The target is a bacterial protein annotated as a predicted enzyme related to lactoylglutathione lyase.

Target sequence: MSDVKPIPEGYPVVSPALAIDGAAQAIDFYKRVFGAAERFRMPGPEGTIAHCELLFGDSVVMIGDPAPEMGFRDPKSVGGTPVNLYTYVEDADAAHAAALAAGARELQAPETQFYGDRTAAFEDPWGHRWTVSTHVEEVSPEEMEKRMAQLG

Starting minibinder sequence: GEAEYRRKLKATVDELRGGAAEAAIAEFLKKNGYSDEKIDFVIKSLRRMGSEFLNWIIYVLASYLAAEGEEKEKDRKEMIELVNEFADRAERMQ

Folding the sequences together gives this model.
């Protein structure tokens, strides 16, 4: 039998693949805002990025310029995206502020949620949607039920 | 024109993804002076590694096959660059 691993080493079971018109600039943005580490990139035609892998801790986010004929289309070309990417970060306020300073559009100002996360949300300059979260309070299951009951 | 090129590109992508990819890649590499040993390494590596590598090679090869004139020569060079980058990565991961 082959020694080929069905799930290759270094890959989580699920990884998003983002189509981005201007992928090289977006990679720089994700490195600055999220502290993502670039594992490698493969060049595409005419100075595009065919495939890049960014490490968000143990997670992998794949990035490339659009290839519409393969069905790989960016949010702007289709009028938006149904996906919101949630990521935990060390400091949600700082990540959100850095994103806005780099041209992102605010979707939600930083707020501490009843479930103990400080969250903020933005649309990056290429149309992908992000929620950044920092876990700031441990909320017991019992306290969670109490808080949810008060929401009505 | 552009519309015709895009239709040809789509049809070529569909054909390659439908099972013609390995043969088309091997033919391209042989035509461009790659040794049989190198061609075999590339094909076996594409089977071993994640499918995103194959998808991008298919796209660039399809662009080359659909292109004419100066754009075809440009796409040929880009395909060679992509294959060489893939092969270098595949060797490092052995």

Every structure and binding outcome here comes from computation rather than experiment.

Step 1 puts L9T into helix 1 of the starting binder and W56K into helix 4. For this variant, binding to the target probably deteriorates. Two hydrophobic side chains become polar, but neither this design nor the start has a reliable placement on the target, so contacts cannot explain the loss. The start remains the baseline.

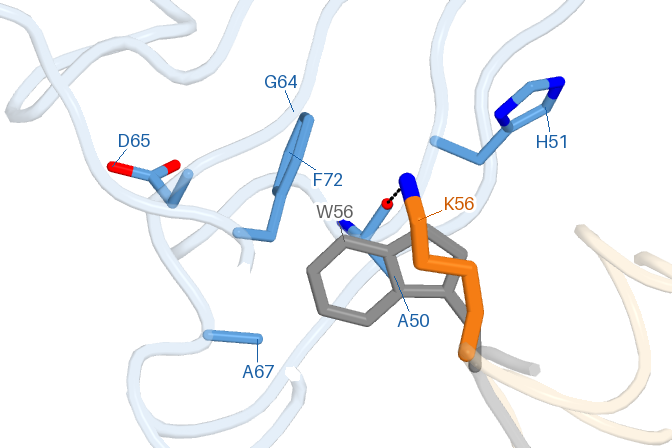
Binder mutation W56K with target A50, H51 and D65, showing the old side chain in gray, the new one in orange and target residues in blue. Only one of the repeated predictions is pictured each time, with dashes for its possible hydrogen bonds; a bond that most other predictions lack is treated as absent in the text.

Step 2 is Y59F, in helix 4. Under this mutation, the predicted affinity moves downward. The ring stays and only the hydroxyl goes, which hints that a hydrogen-bonding group is useful here, although the pose is too uncertain to identify a partner.

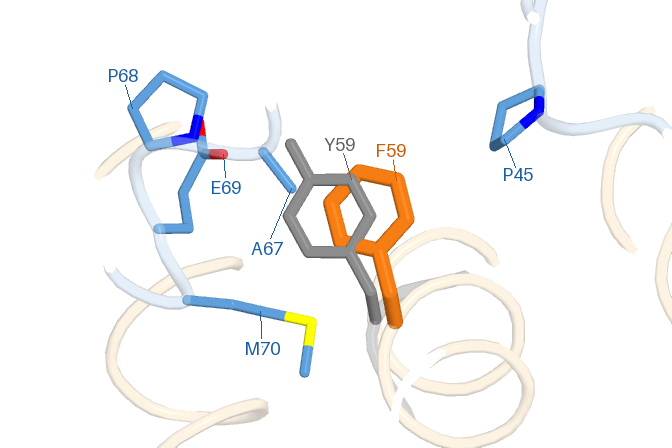
Binder mutation Y59F with target P45, A67, E69 and M70.

Step 3 combines F53M and Y59F, both in helix 4. The model suggests that the pair leaves affinity lower than the baseline's. A flexible methionine in place of the ring at binder position 53 does not rescue Y59F, and the binding geometry remains unresolved.

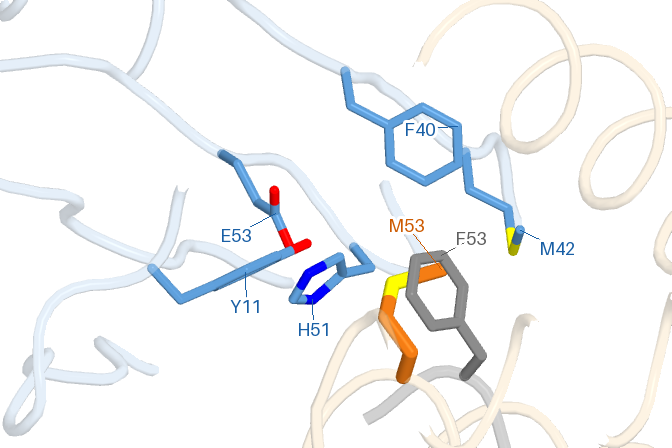
Binder mutation F53M with target F40, M42 and H51.

Step 4 makes V13W in helix 1 and R89V in helix 5. Binding probably weakens. One mutation adds considerable bulk and the other removes a positive charge; without a dependable pose, neither can be singled out.

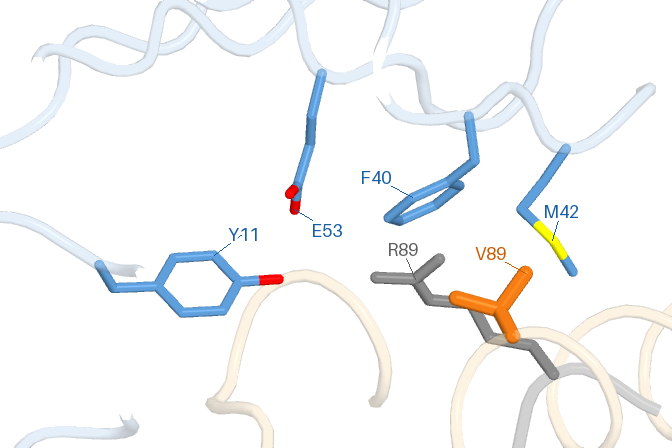
Binder mutation R89V with target Y11, F40, M42 and E53.

In step 5, under R17K in helix 1 together with Y59F, the computed affinity falls. Lysine keeps arginine's charge but offers fewer hydrogen-bond donors. Contacts are again uncertain, and since Y59F is unfavorable alone, the result says little about the lysine.

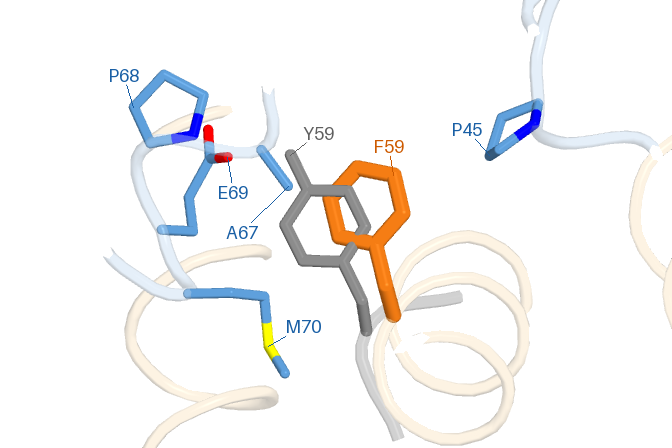
Binder mutation Y59F with target A67, P68, E69 and M70.

Step 6 pairs Y59I with K74R in helix 5, and the model puts affinity below the baseline's. Isoleucine gives up both ring and hydroxyl, while arginine preserves the positive charge. There is no trustworthy complex to show which matters.

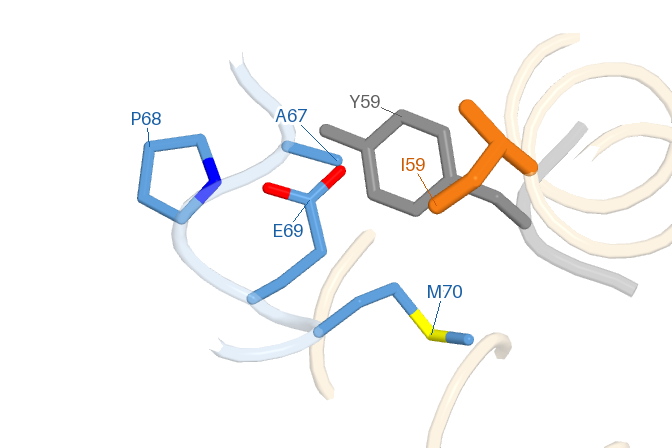
Binder mutation Y59I with target A67, P68, E69 and M70.

Step 7 introduces L9Q in helix 1 and E78R in helix 5. Binding is expected to deteriorate. A nonpolar side chain becomes an amide and a negative charge becomes positive, with effects on contacts that cannot be read reliably.

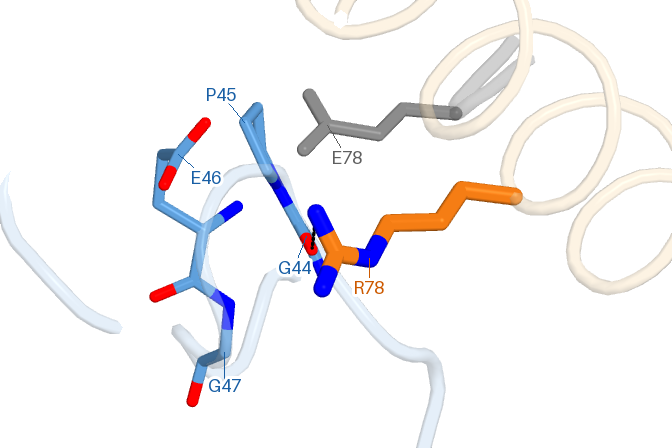
Binder mutation E78R with target G44, P45, E46 and G47.

Under step 8's mutations, R6M in helix 1 and E78K, the predicted affinity moves downward, still without a settled pose. Both charge reversals at binder position 78 have fared poorly, but each comes with another mutation, here the loss of an arginine.

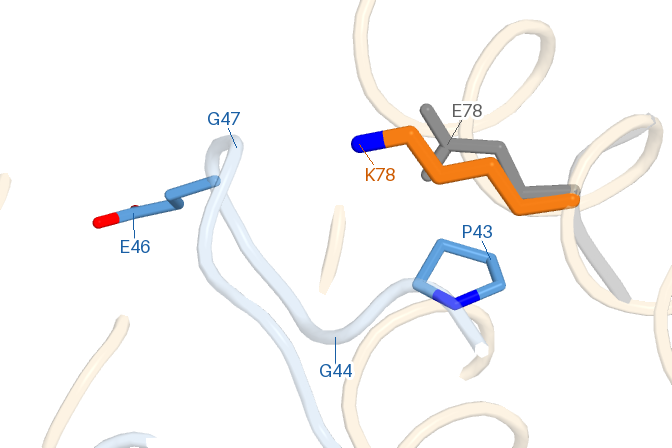
Binder mutation E78K with target P43, G44 and E46, the old binder overlaid on the new pose.

Step 9 is V13N alone, which the model suggests lowers affinity. Asparagine is polar and a poor helix former, so it may cost packing or helix 1 stability. No reliable contacts support either inference, and the start is still the baseline.

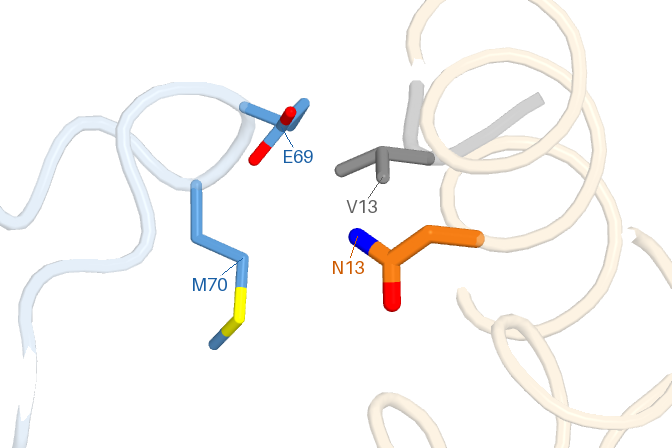
Binder mutation V13N with target E69 and M70.

Step 10 is W56A, in helix 4. For this variant, predicted binding improves greatly. The binder now takes a well-defined pose, with its A56 resting against A50 in a target strand. A plausible reading is that the helix must approach this strand closely, leaving room for a methyl group but not an indole. The long lysine in step 1 fits that reading, although it came with L9T. W56A is carried forward as the new baseline.

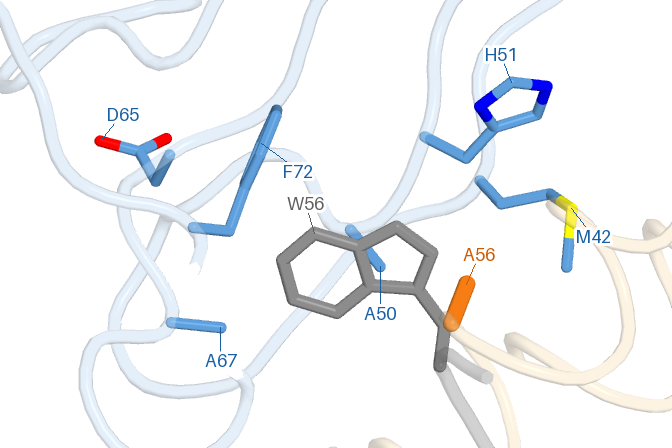
Binder mutation W56A with target M42, A50, H51 and A67.

Step 11 adds L9A and F53I, and the computed affinity drops. Binder L9 lies against target E69, whereas the shorter alanine makes no lasting contact. Binder F53 touches target F40, M42 and H51; isoleucine here retains F40 and M42 but loses H51. Elsewhere, binder E52 leaves target H51, and binder Y59 loses its hydrogen bond to target E69. Loosening around these target residues may explain the decline, though the mutations are not separated. The baseline stays.

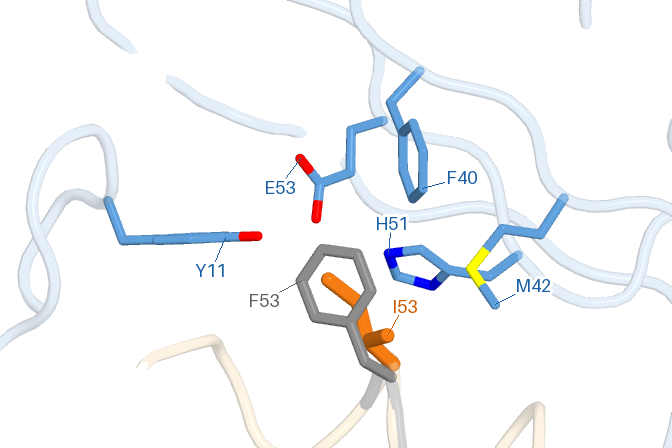
Binder mutation F53I with target F40, M42 and H51.

Step 12 makes E71A and R89F, both in helix 5. The model suggests that they leave affinity about where it was. Alanine removes a negative charge near target E46 and makes no steady contact itself. Phenylalanine removes a positive charge near target R39 while preserving the packing against target R39 and F40. Binder I58 also gains contact with target M70, and binder K74 with target E46. Relieving like-charge pairs looks helpful, so the contacts do not explain the flat result. This variant is not adopted.

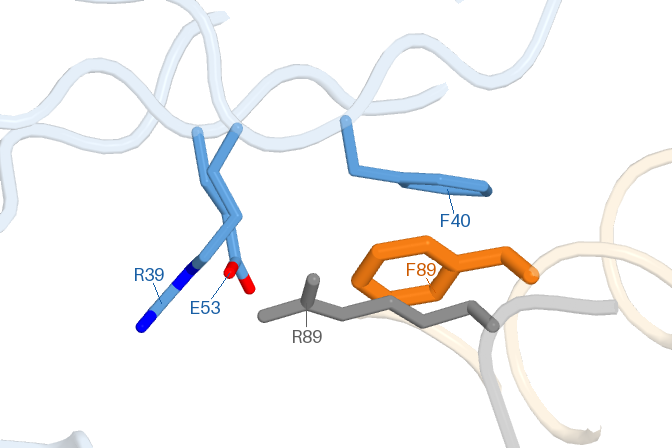
Binder mutation R89F with target R39, F40 and E53.

Step 13 combines F53I with R89F. Binding probably improves by a large margin. Binder I53 now reaches target F40, M42 and H51, as the phenylalanine did. Binder F89 lies against target R39 and F40 without arginine's like charge, and its ring suits both an aromatic neighbor and a cationic one. Binder I58 gains target M70, and binder R92 forms a hydrogen bond to the backbone of target R39. Meanwhile, binder E52 and V60 lose their packing against target H51 and P45, respectively.

Each mutation has appeared with a different partner without a gain, and neither has been tried alone. Since both touch target F40, they may fit that patch better together. Both join W56A in the baseline.

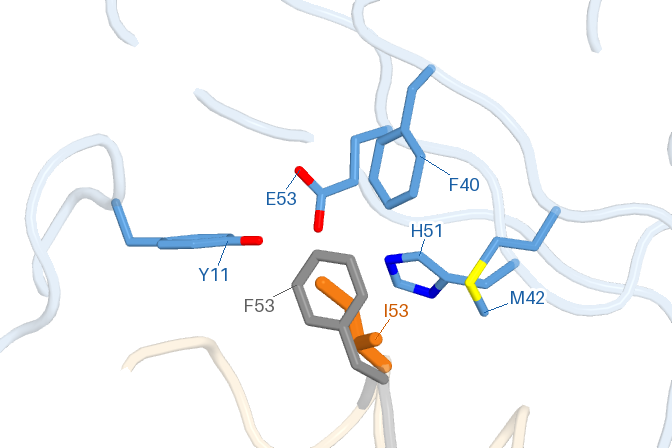
Binder mutation F53I with target Y11, F40, M42 and H51.

Step 14 makes D75G and L82A in helix 5. Under this pair, the predicted affinity moves upward. Binder D75 only grazes target P45, and glycine has no stable contact; at binder position 82, alanine still reaches target M42, as leucine did. Elsewhere, binder Y59 and S63 gain packing against target P45, and binder E78 trades contact with target G44 for a hydrogen bond to the backbone of target E46. Binder I53 loses target M42. The smaller residues may let the target segment around P45 settle against the helices, though the credit cannot be divided. Both mutations are carried forward.

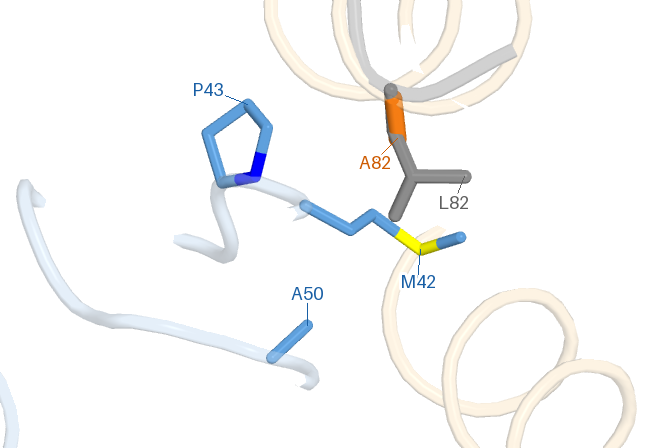
Binder mutation L82A with target M42, P43 and A50.

Step 15 is V60L, in helix 4, and the modelled affinity stays roughly level. Valine only brushes target P43, G44, P45 and A50, whereas the longer leucine packs against A50. Binder I53 and E85 gain contact with target M42, but binder Y59 and S63 lose target P45, and binder E78 loses its bond to the target backbone. The gains and losses plausibly cancel, and the baseline keeps valine.

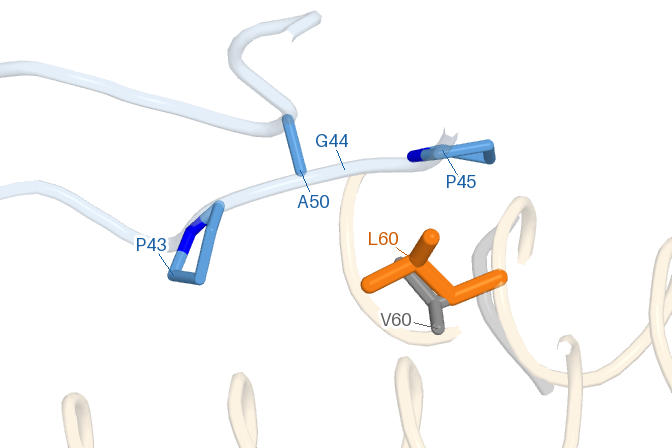
Binder mutation V60L with target P43, G44, P45 and A50.

The best design overall comes from step 14 and carries F53I, W56A, D75G, L82A and R89F. Its interface is modelled with confidence, and it is predicted to bind far better than the start.

Final sequence: GEAEYRRKLKATVDELRGGAAEAAIAEFLKKNGYSDEKIDFVIKSLRRMGSEILNAIIYVLASYLAAEGEEKEKGRKEMIEAVNEFADFAERMQ

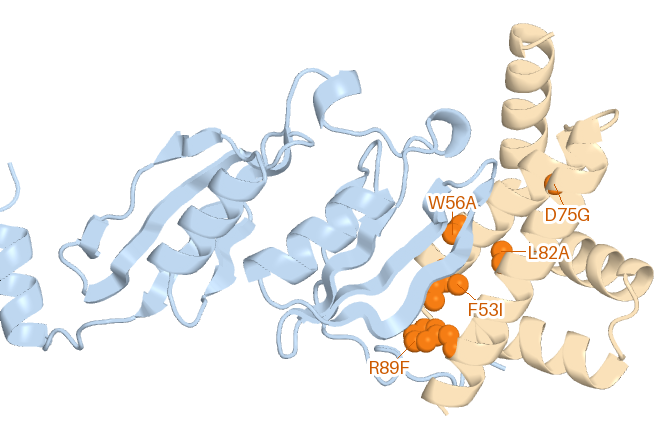
The whole final complex, with the target pale blue, the binder pale orange and side chains that differ from the start as orange spheres.

For this target, the predictions favor a close, largely nonpolar fit against the strands. The clearest preference is for a small side chain at binder position 56, against target A50 and H51. Around it, they favor branched, hydrophobic I53 together with aromatic F89, both on target F40, and the small pair G75 and A82, with A82 on target M42. Binder I57 and F86 add packing on target M42 and F40, respectively.

A second patch centers on target E69 and M70. Binder R6 forms a salt bridge with that glutamate, L9 and V13 supply nonpolar packing, and Y59 offers both a ring and a hydrogen bond. Binder R17, E78 and R92 make hydrogen bonds to the target backbone at M70, E46 and R39, respectively.

The predictions argue against bulk at binder position 56, losing the hydroxyl at 59 and placing asparagine at 13. More tentatively, since the evidence comes only from paired mutations, they also favor keeping leucine at 9 and avoiding a positive charge at 78.